Substitutions in a minibinder against a DUF1508 protein

The target is a DUF1508 domain-containing protein from Pseudomonadota, or possibly one domain of it: MINGTAQEFSGLFNLPGEGFVAQLRNSTGTVLYDKQGLQFLILQRKESGLETRAAEEALARINTLSVTLAVQPV

The starting design is a 90-residue minibinder: SSLSDAELDALSIAELKALLKAKYKKYLASQDKHARFQDRVLKRFEAGGTGADDIKDMKRVIKITRIHRKMGKTLLKIALKLKAKKKAAQ

This is the structural model for those sequences.
């Protein structure tokens, strides 16, 4: 299960048309998550008794960067 | 998502659980299907790949990410409605 295994927060991208997405790696490859995807991932991992540190760090980073962009002109 | 608050509020706890399970299964299958492709494309990007094929594949990664974003938003909405309905039943 991709979402049920150990995860590593390995990168952050500002993708055209998507905004900031987090790169999480596991045994089968890379999955990209936006803010709401991370929120759901955290909820599901907590219900399954799995670690949420990587997803919570990624969510915190996206929240910080989203505030910064919201105050910039154009 | 196409699911309104009214539609979700009309579902029982059992119906919400079944809906969430079915959609989560599809979400995981889609992620598993694309994980190796996304990993290979992102590794080429990190190694400096900027050719026409790299750009084409990155555009595909963006489309897959958009699809998963929509699925994730729907899943979160259902999960939060289920949590709220369970709490109201206490």
């Amino acid at each position: 299960m991709i979402n049920g295994t150990a995860q590593e927060f390995s990168g952050l991208f500002n993708l055209p048309g998507e905004g900031f997405v987090a790169q999480l790696r596991n045994s089968t490859g890379t999955v990209l998550y936006d803010k709401q995807g991370l929120q759901f991932l955290i909820l599901q991992r907590k219900e399954s008794g799995l670690e949420t540190r990587a997803a919570e760090e990624a969510l915190a980073r996206i929240n910080t960067l989203s505030v910064t962009l919201a105050v910039q002109p154009v | 998502s196409s699911l309104s608050d009214a539609e979700l509020d009309a579902l029982s706890i059992a119906e919400l659980k079944a809906l969430l399970k079915a959609k989560y299964k599809k979400y995981l299958a889609s992620q598993d299907k694309h994980a190796r492709f996304q990993d290979r494309v992102l590794k080429r990007f990190e190694a400096g790949g900027t050719g026409a094929d790299d750009i084409k594949d990155m555009k595909r990664v963006i489309k897959i990410t958009r699809i998963h974003r929509k699925m994730g938003k729907t899943l979160l909405k259902i999960a939060l409605k289920l949590k709220a309905k369970k709490k109201a039943a206490q």

The binder meets the target with its second and third helices. At one end of the site, a target helix presents Phe40 among Gln36, Gln39 and Gln44. Elsewhere, target strands and loops offer nonpolar Phe13, Leu15, Val31 and Leu32, together with basic Arg25 and acidic Glu18 and Asp34.

All structures and binding effects described here, however plausible, are computed rather than measured. Each design makes a substitution in the template, meaning the best binder so far, and is compared with it.

The first design carries p.Arg69Asn, in helix 3. Arg69 forms salt bridges with target Glu18 and Asp34 and a hydrogen bond to the Glu18 backbone. As far as predicted binding goes, the substitution is highly beneficial, and this design becomes the template. Asn69 hydrogen-bonds to Glu18 and the backbone of Asp34, against which it also rests. Binder Tyr27 now reaches target Phe40 and binder Leu42 reaches target Gln23, while binder Ile62 leaves target Pro16. The shorter side chain may let the helices settle more favorably, outweighing the lost salt bridges.

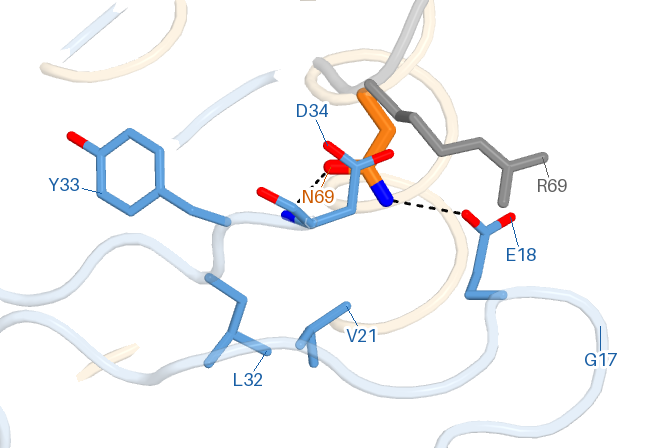
The p.Arg69Asn site, with the old side chain gray, the new one orange, and target residues, including Glu18 and Asp34, blue. Only one of the repeated predictions is pictured each time, with dashes for its possible hydrogen bonds; the text counts only contacts that most of the models share.

In helix 3, p.Leu76Val shortens a leucine that lies against target Gln36, Gln39 and Phe40. The probable effect on binding is a large impairment, and Leu76 stays. The variant cannot be placed on the target with confidence. Valine has less reach and suits helices less well, and either property could unsettle this patch.

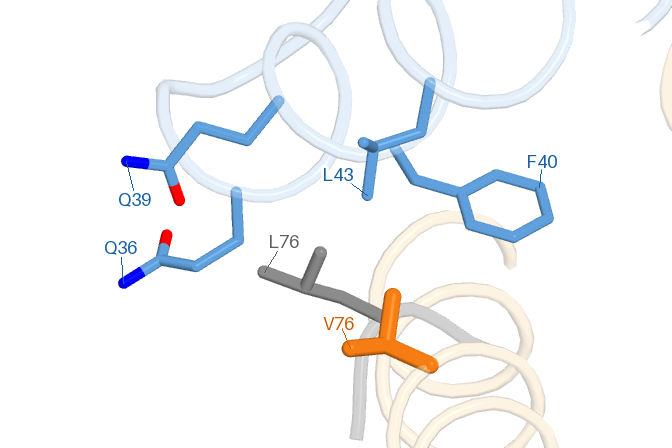
The p.Leu76Val site with target Gln36, Gln39, Phe40 and Leu43.

The neighboring leucine, which also touches target Phe40, is replaced in p.Leu75Gln. This design is expected to fall far short of the template in binding. Gln75 still meets Phe40, but binder Tyr27 no longer does. A polar amide probably disturbs the nonpolar cluster around the ring.

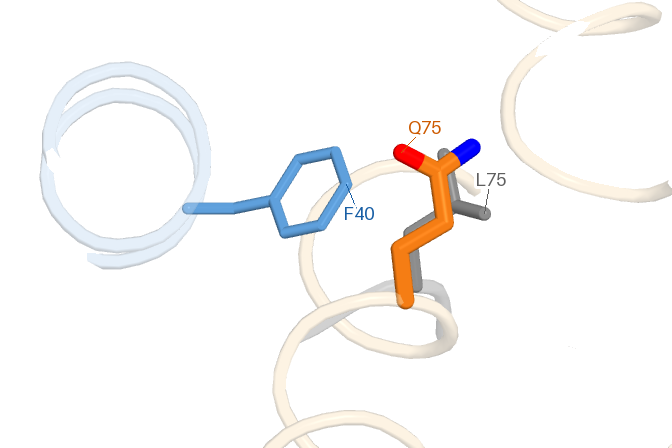
The p.Leu75Gln substitution beside target Phe40.

With p.Thr65Phe, an aromatic ring replaces a helix 3 threonine that rests on target Leu32. For predicted binding, the change is about neutral, and the template keeps Thr65. Phe65 spreads across target Leu15, Glu18, Val21, Leu32, Tyr33 and Asp34, and helix 2 gains contacts with target Thr28 and Phe13. However, binder Gln38 and Asn69 lose hydrogen bonds to the target backbone, and binder Glu46 loses its salt bridge to target Arg25. The gains and losses appear to cancel.

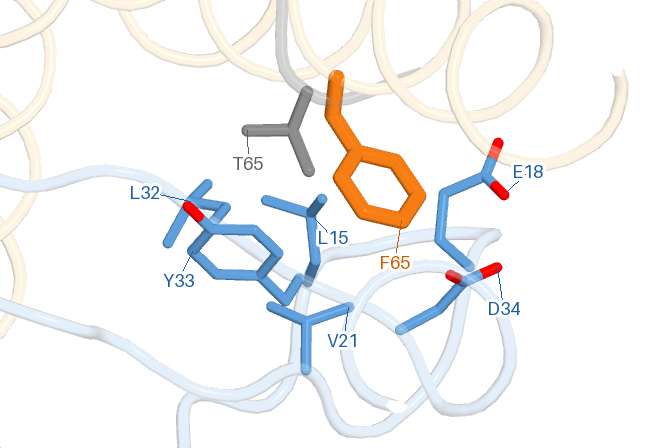
The p.Thr65Phe site among target Leu15, Glu18, Val21, Leu32, Tyr33 and Asp34.

Near the binder's amino terminus, p.Ser2Asp alters a loop residue with no lasting target contact. The modelled result is a probable improvement in binding, and this design becomes the template, carrying both Asp2 and Asn69. Asp2 makes no lasting contact either, so the interface does not explain the gain. A negative charge near the start of the first helix might stabilize it by complementing the helix dipole.

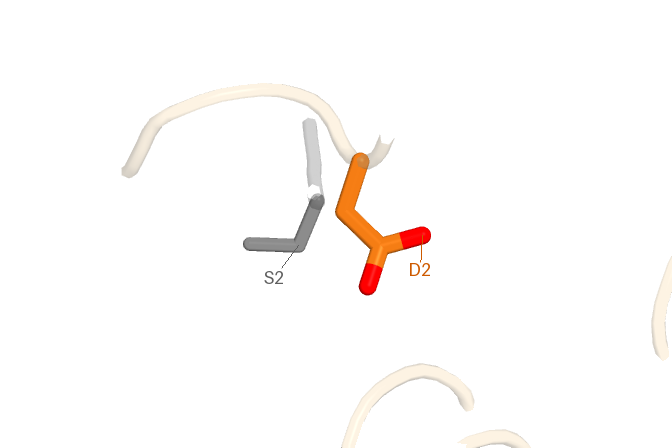
The p.Ser2Asp site, with no target residue near enough to be drawn.

In helix 2, p.Asp32Glu lengthens a residue that touches target Ile2 and hydrogen-bonds to its backbone. The design is expected to bind about as well as the template and is not adopted. Glu32 gives up the hydrogen bond but lies against target Met1 and Ile2, while binder Ala35 gains contact with target Thr28. The extra packing plausibly compensates.

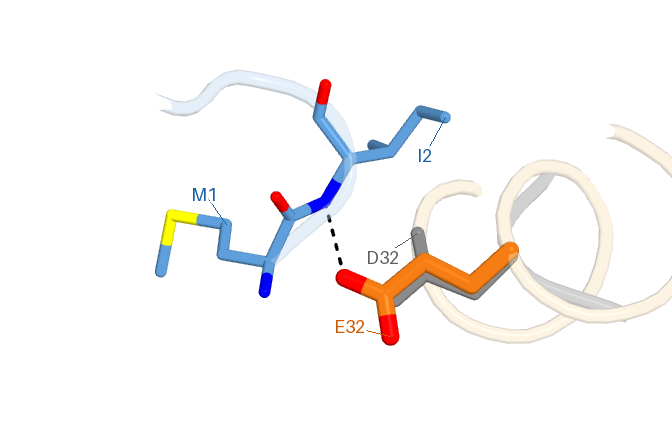
The p.Asp32Glu substitution beside target Met1 and Ile2.

The substitution p.Glu15Gln removes a charge from a helix 2 position that does not consistently touch the target. In terms of predicted binding it is detrimental, so Glu15 remains. Gln15 also stays clear of the target, and the contacts offer no explanation. The charge may matter within the binder itself.

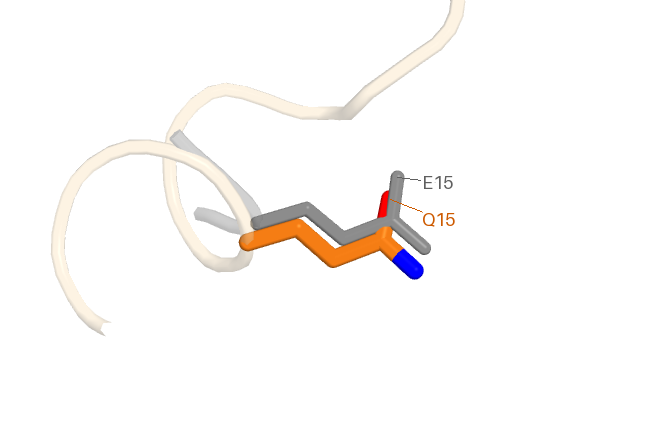
The p.Glu15Gln site, too far from the target for any of its residues to appear.

With p.Leu42Thr, a small polar residue replaces a helix 2 leucine that contacts target Phe13, Gln23 and Leu32. The predicted effect on binding is probably a wash, and the template is unchanged. Thr42 keeps Phe13, loses Leu32, and hydrogen-bonds to target Gln23 and Arg25. This mixed surface seems to accept polar bonds in exchange for some nonpolar contact.

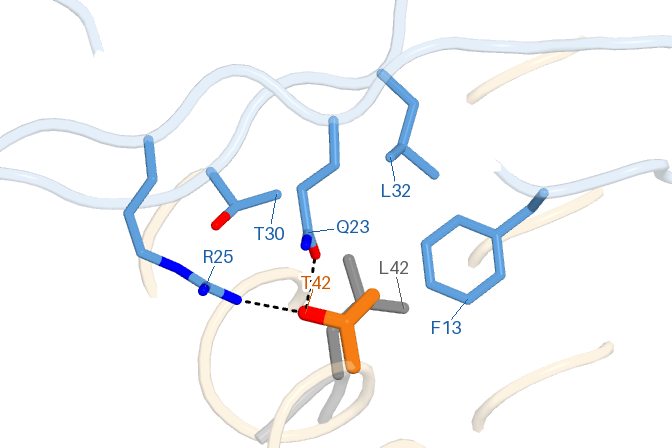
The p.Leu42Thr site with target Phe13, Gln23, Arg25, Thr30 and Leu32.

One turn away, p.Asp39Ser replaces an aspartate that forms a salt bridge with target Arg25 and lies against target Gly29 and Thr30. The variant is expected roughly to equal the template in binding, and Asp39 is retained. Ser39 touches only Gly29, but binder Lys43 is no longer close to the like-charged Arg25. Relief of that repulsion may offset the lost attraction.

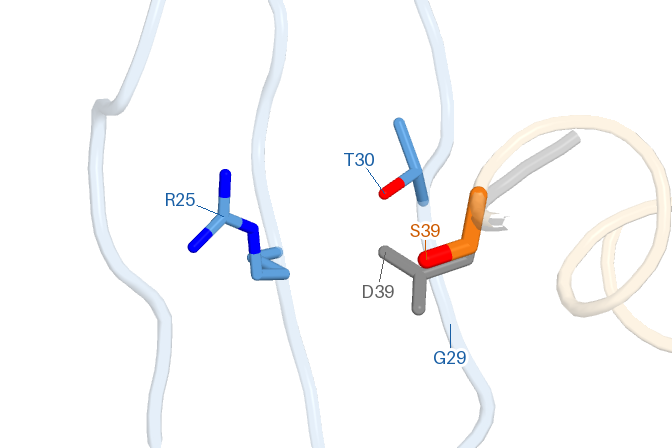
The p.Asp39Ser site with target Arg25, Gly29 and Thr30.

Also in helix 2, p.Arg36Asn changes a residue that only grazes target Thr28 and Gly29. Where predicted binding is concerned, it is strongly detrimental and is discarded. No reliable arrangement of the complex emerges, and such slight contacts hardly account for the loss. Asparagine favors helices much less than arginine does and may weaken this stretch of the binder.

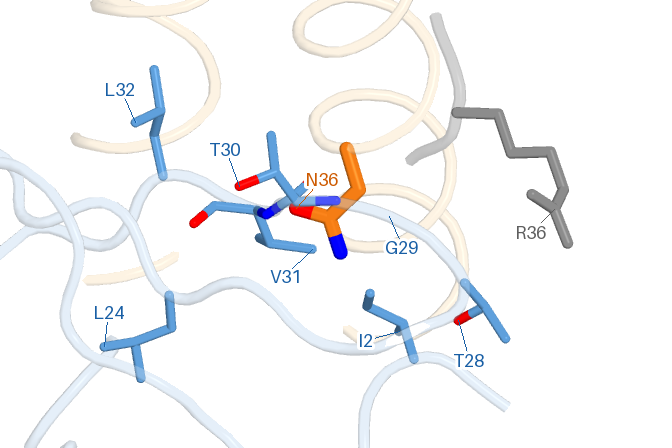
The p.Arg36Asn variant superimposed on the template's pose, near target residues including Thr28, Gly29 and Thr30.

In helix 3, p.Val61Leu enlarges a side chain that just brushes target Leu32. A large impairment of binding is predicted, and Val61 stays. Leu61 now sits against Leu32, binder Ile62 meets target Pro16, and binder Asn69 meets target Tyr33. Yet Asn69 loses its hydrogen bond to target Glu18, as does binder Gln38 to the target Thr30 backbone. The added bulk may shift the binder away from these polar partners.

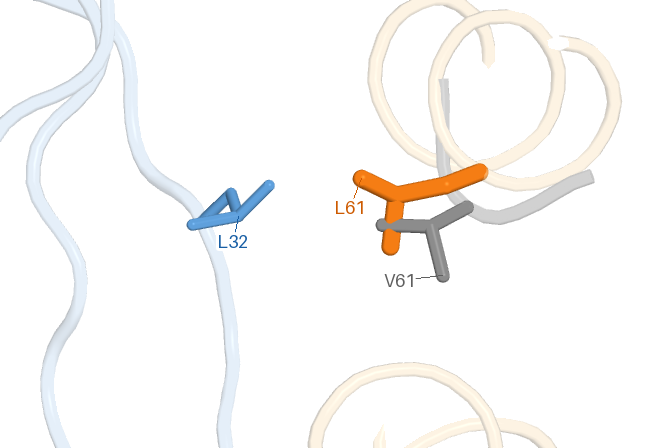
The p.Val61Leu substitution beside target Leu32.

The substitution p.Tyr24Met replaces a helix 2 tyrosine that hydrogen-bonds to target Asn3 and leans on target Phe40 and Gln44. The design is expected to bind less well than the template. Met24 preserves both packing contacts, and binder Ala35 gains target Thr28, but the hydrogen bond disappears. Tyrosine's hydroxyl, its rigid ring, or both probably contribute.

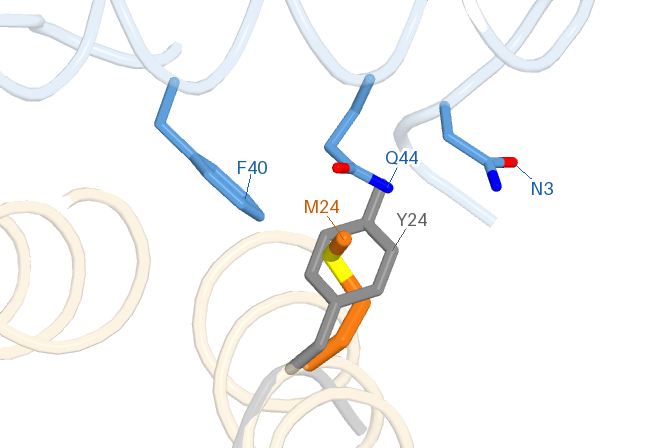
The p.Tyr24Met site with target Asn3, Phe40 and Gln44.

With p.Leu75Ile, a helix 3 leucine touching target Phe40 becomes its isomer. For modelled binding, this is highly detrimental, and leucine is kept. Ile75 still contacts Phe40, but binder Leu20 loses hold of the ring. Since glutamine here also costs another residue its Phe40 contact, the cluster seems to depend on leucine's shape as well as its nonpolar character.

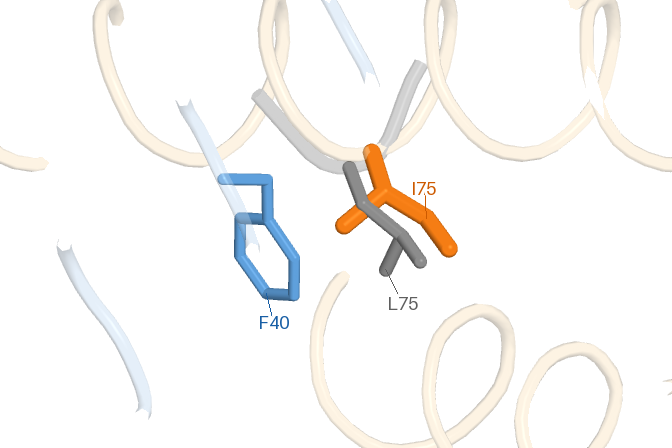
The p.Leu75Ile substitution beside target Phe40.

Farther along helix 3, p.Leu80Met alters a residue in marginal contact with target Leu43. The computed outcome is a probable impairment of binding, and the template stands. Met80 touches Leu43 just as lightly, so the contacts leave the result unexplained. The more flexible methionine may support the binder's fold less well.

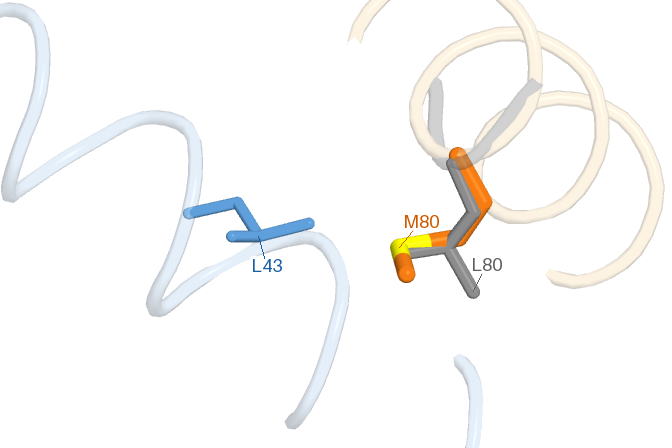
The p.Leu80Met substitution near target Leu43.

The substitution p.Asn69Arg restores the starting residue in place of an asparagine that hydrogen-bonds to target Glu18 and rests on target Asp34. This design is expected to fall far below the template in binding. Arg69 recovers its salt bridges to both acids and its bond to the Glu18 backbone. The result agrees with the first comparison and suggests that fit matters more here than complementary charge.

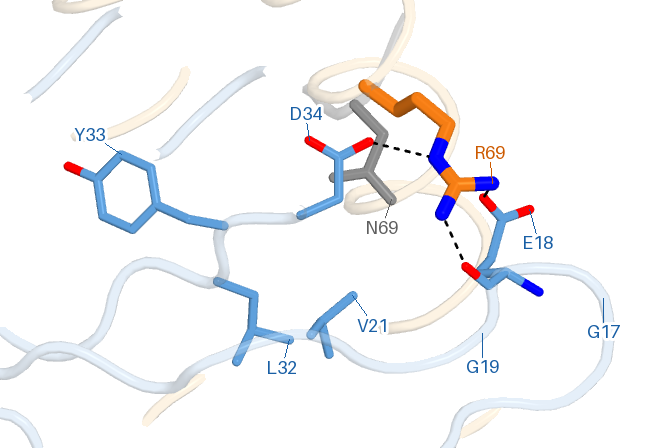
The p.Asn69Arg site among target residues including Glu18, Tyr33 and Asp34.

At the same position, p.Asn69Tyr puts an aromatic ring where the small amide meets target Glu18 and Asp34. As far as predicted binding goes, it is severely detrimental, and Asn69 is retained. The variant has no dependable placement from which to read contacts. Tyrosine and arginine are both much larger than asparagine, so limited room is a reasonable inference.

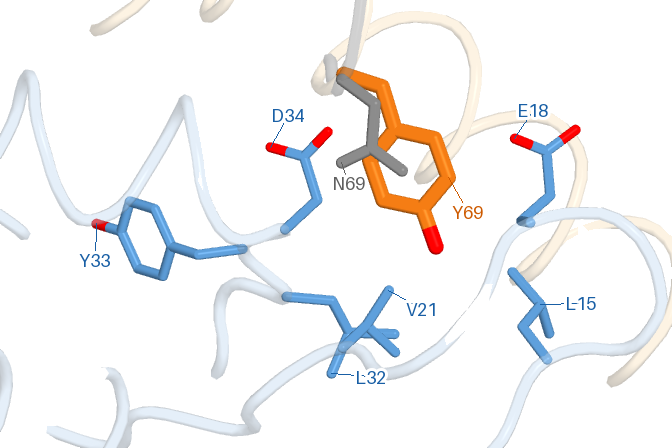
The p.Asn69Tyr site among target residues including Leu15, Glu18 and Asp34.

In helix 2, p.Gln31Phe replaces a glutamine lying against target Ile2 and Val31. The probable effect on binding is a large impairment, and the design is set aside. Phe31 keeps Val31 and reaches target Tyr33 but loses Ile2. A rigid ring may fit poorly where a slender, flexible side chain can follow the surface.

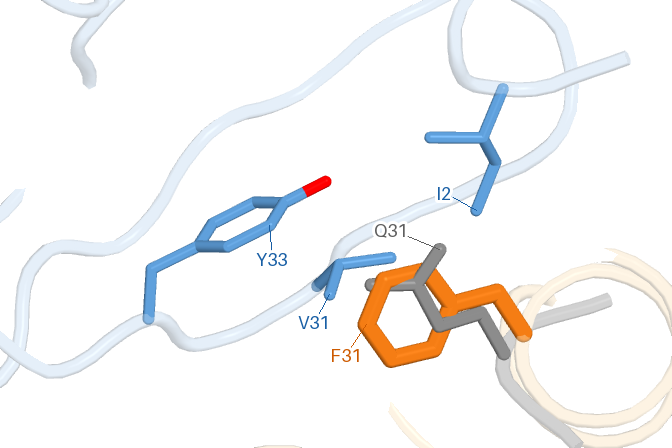
The p.Gln31Phe site with target Ile2, Val31 and Tyr33.

With p.Tyr27Glu, an acid replaces a helix 2 ring that rests against target Phe40. The variant is expected to trail the template in binding by a wide margin. Glu27 makes no persistent target contact, and binder Thr65 loses touch with target Leu15. A carboxylate is probably a poor replacement for an aromatic surface beside Phe40.

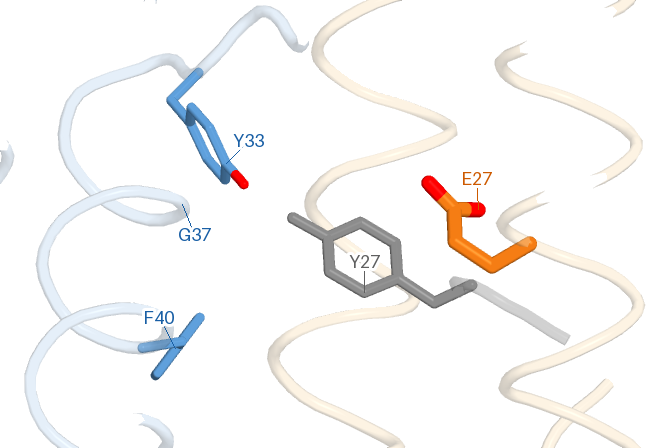
The p.Tyr27Glu site with target Tyr33, Gly37 and Phe40.

The best design overall is p.Ser2Asp/p.Arg69Asn, which has a confidently modelled interface and is predicted to bind far better than the starting design: SDLSDAELDALSIAELKALLKAKYKKYLASQDKHARFQDRVLKRFEAGGTGADDIKDMKRVIKITRIHNKMGKTLLKIALKLKAKKKAAQ

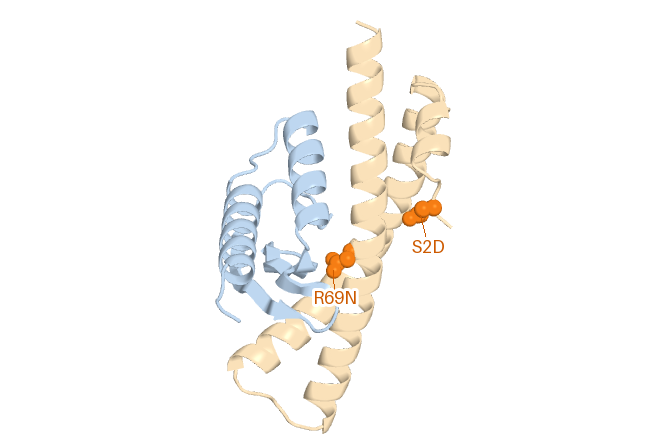
The whole final complex, with the target pale blue, the binder pale orange, and the side chains changed by p.Ser2Asp/p.Arg69Asn as orange spheres.

The predictions favor a binder that surrounds target Phe40 with closely fitted nonpolar side chains, supplied here by Leu20, Tyr24, Tyr27, Leu75, Leu76 and Ala79. Among the residues compared, leucine is preferred at binder positions 75 and 76 and tyrosine at 24 and 27, and even conservative replacements of these leucines are costly. Facing target Glu18 and Asp34, binder position 69 does best with a compact, hydrogen-bonding asparagine. Binder position 61 likewise favors the smaller valine over leucine, and position 31 favors glutamine over phenylalanine.

Binder positions 32, 39, 42 and 65 also contribute contacts but are more tolerant, each accepting a substitution with little predicted change. Where contact is slight or absent, the predictions still prefer binder Asp2, Glu15, Arg36 and Leu80. They argue against polar or beta-branched replacements in the Phe40 cluster, against added bulk at binder positions 31, 61 and 69, and against assuming that another salt bridge or a broader contact must improve a design.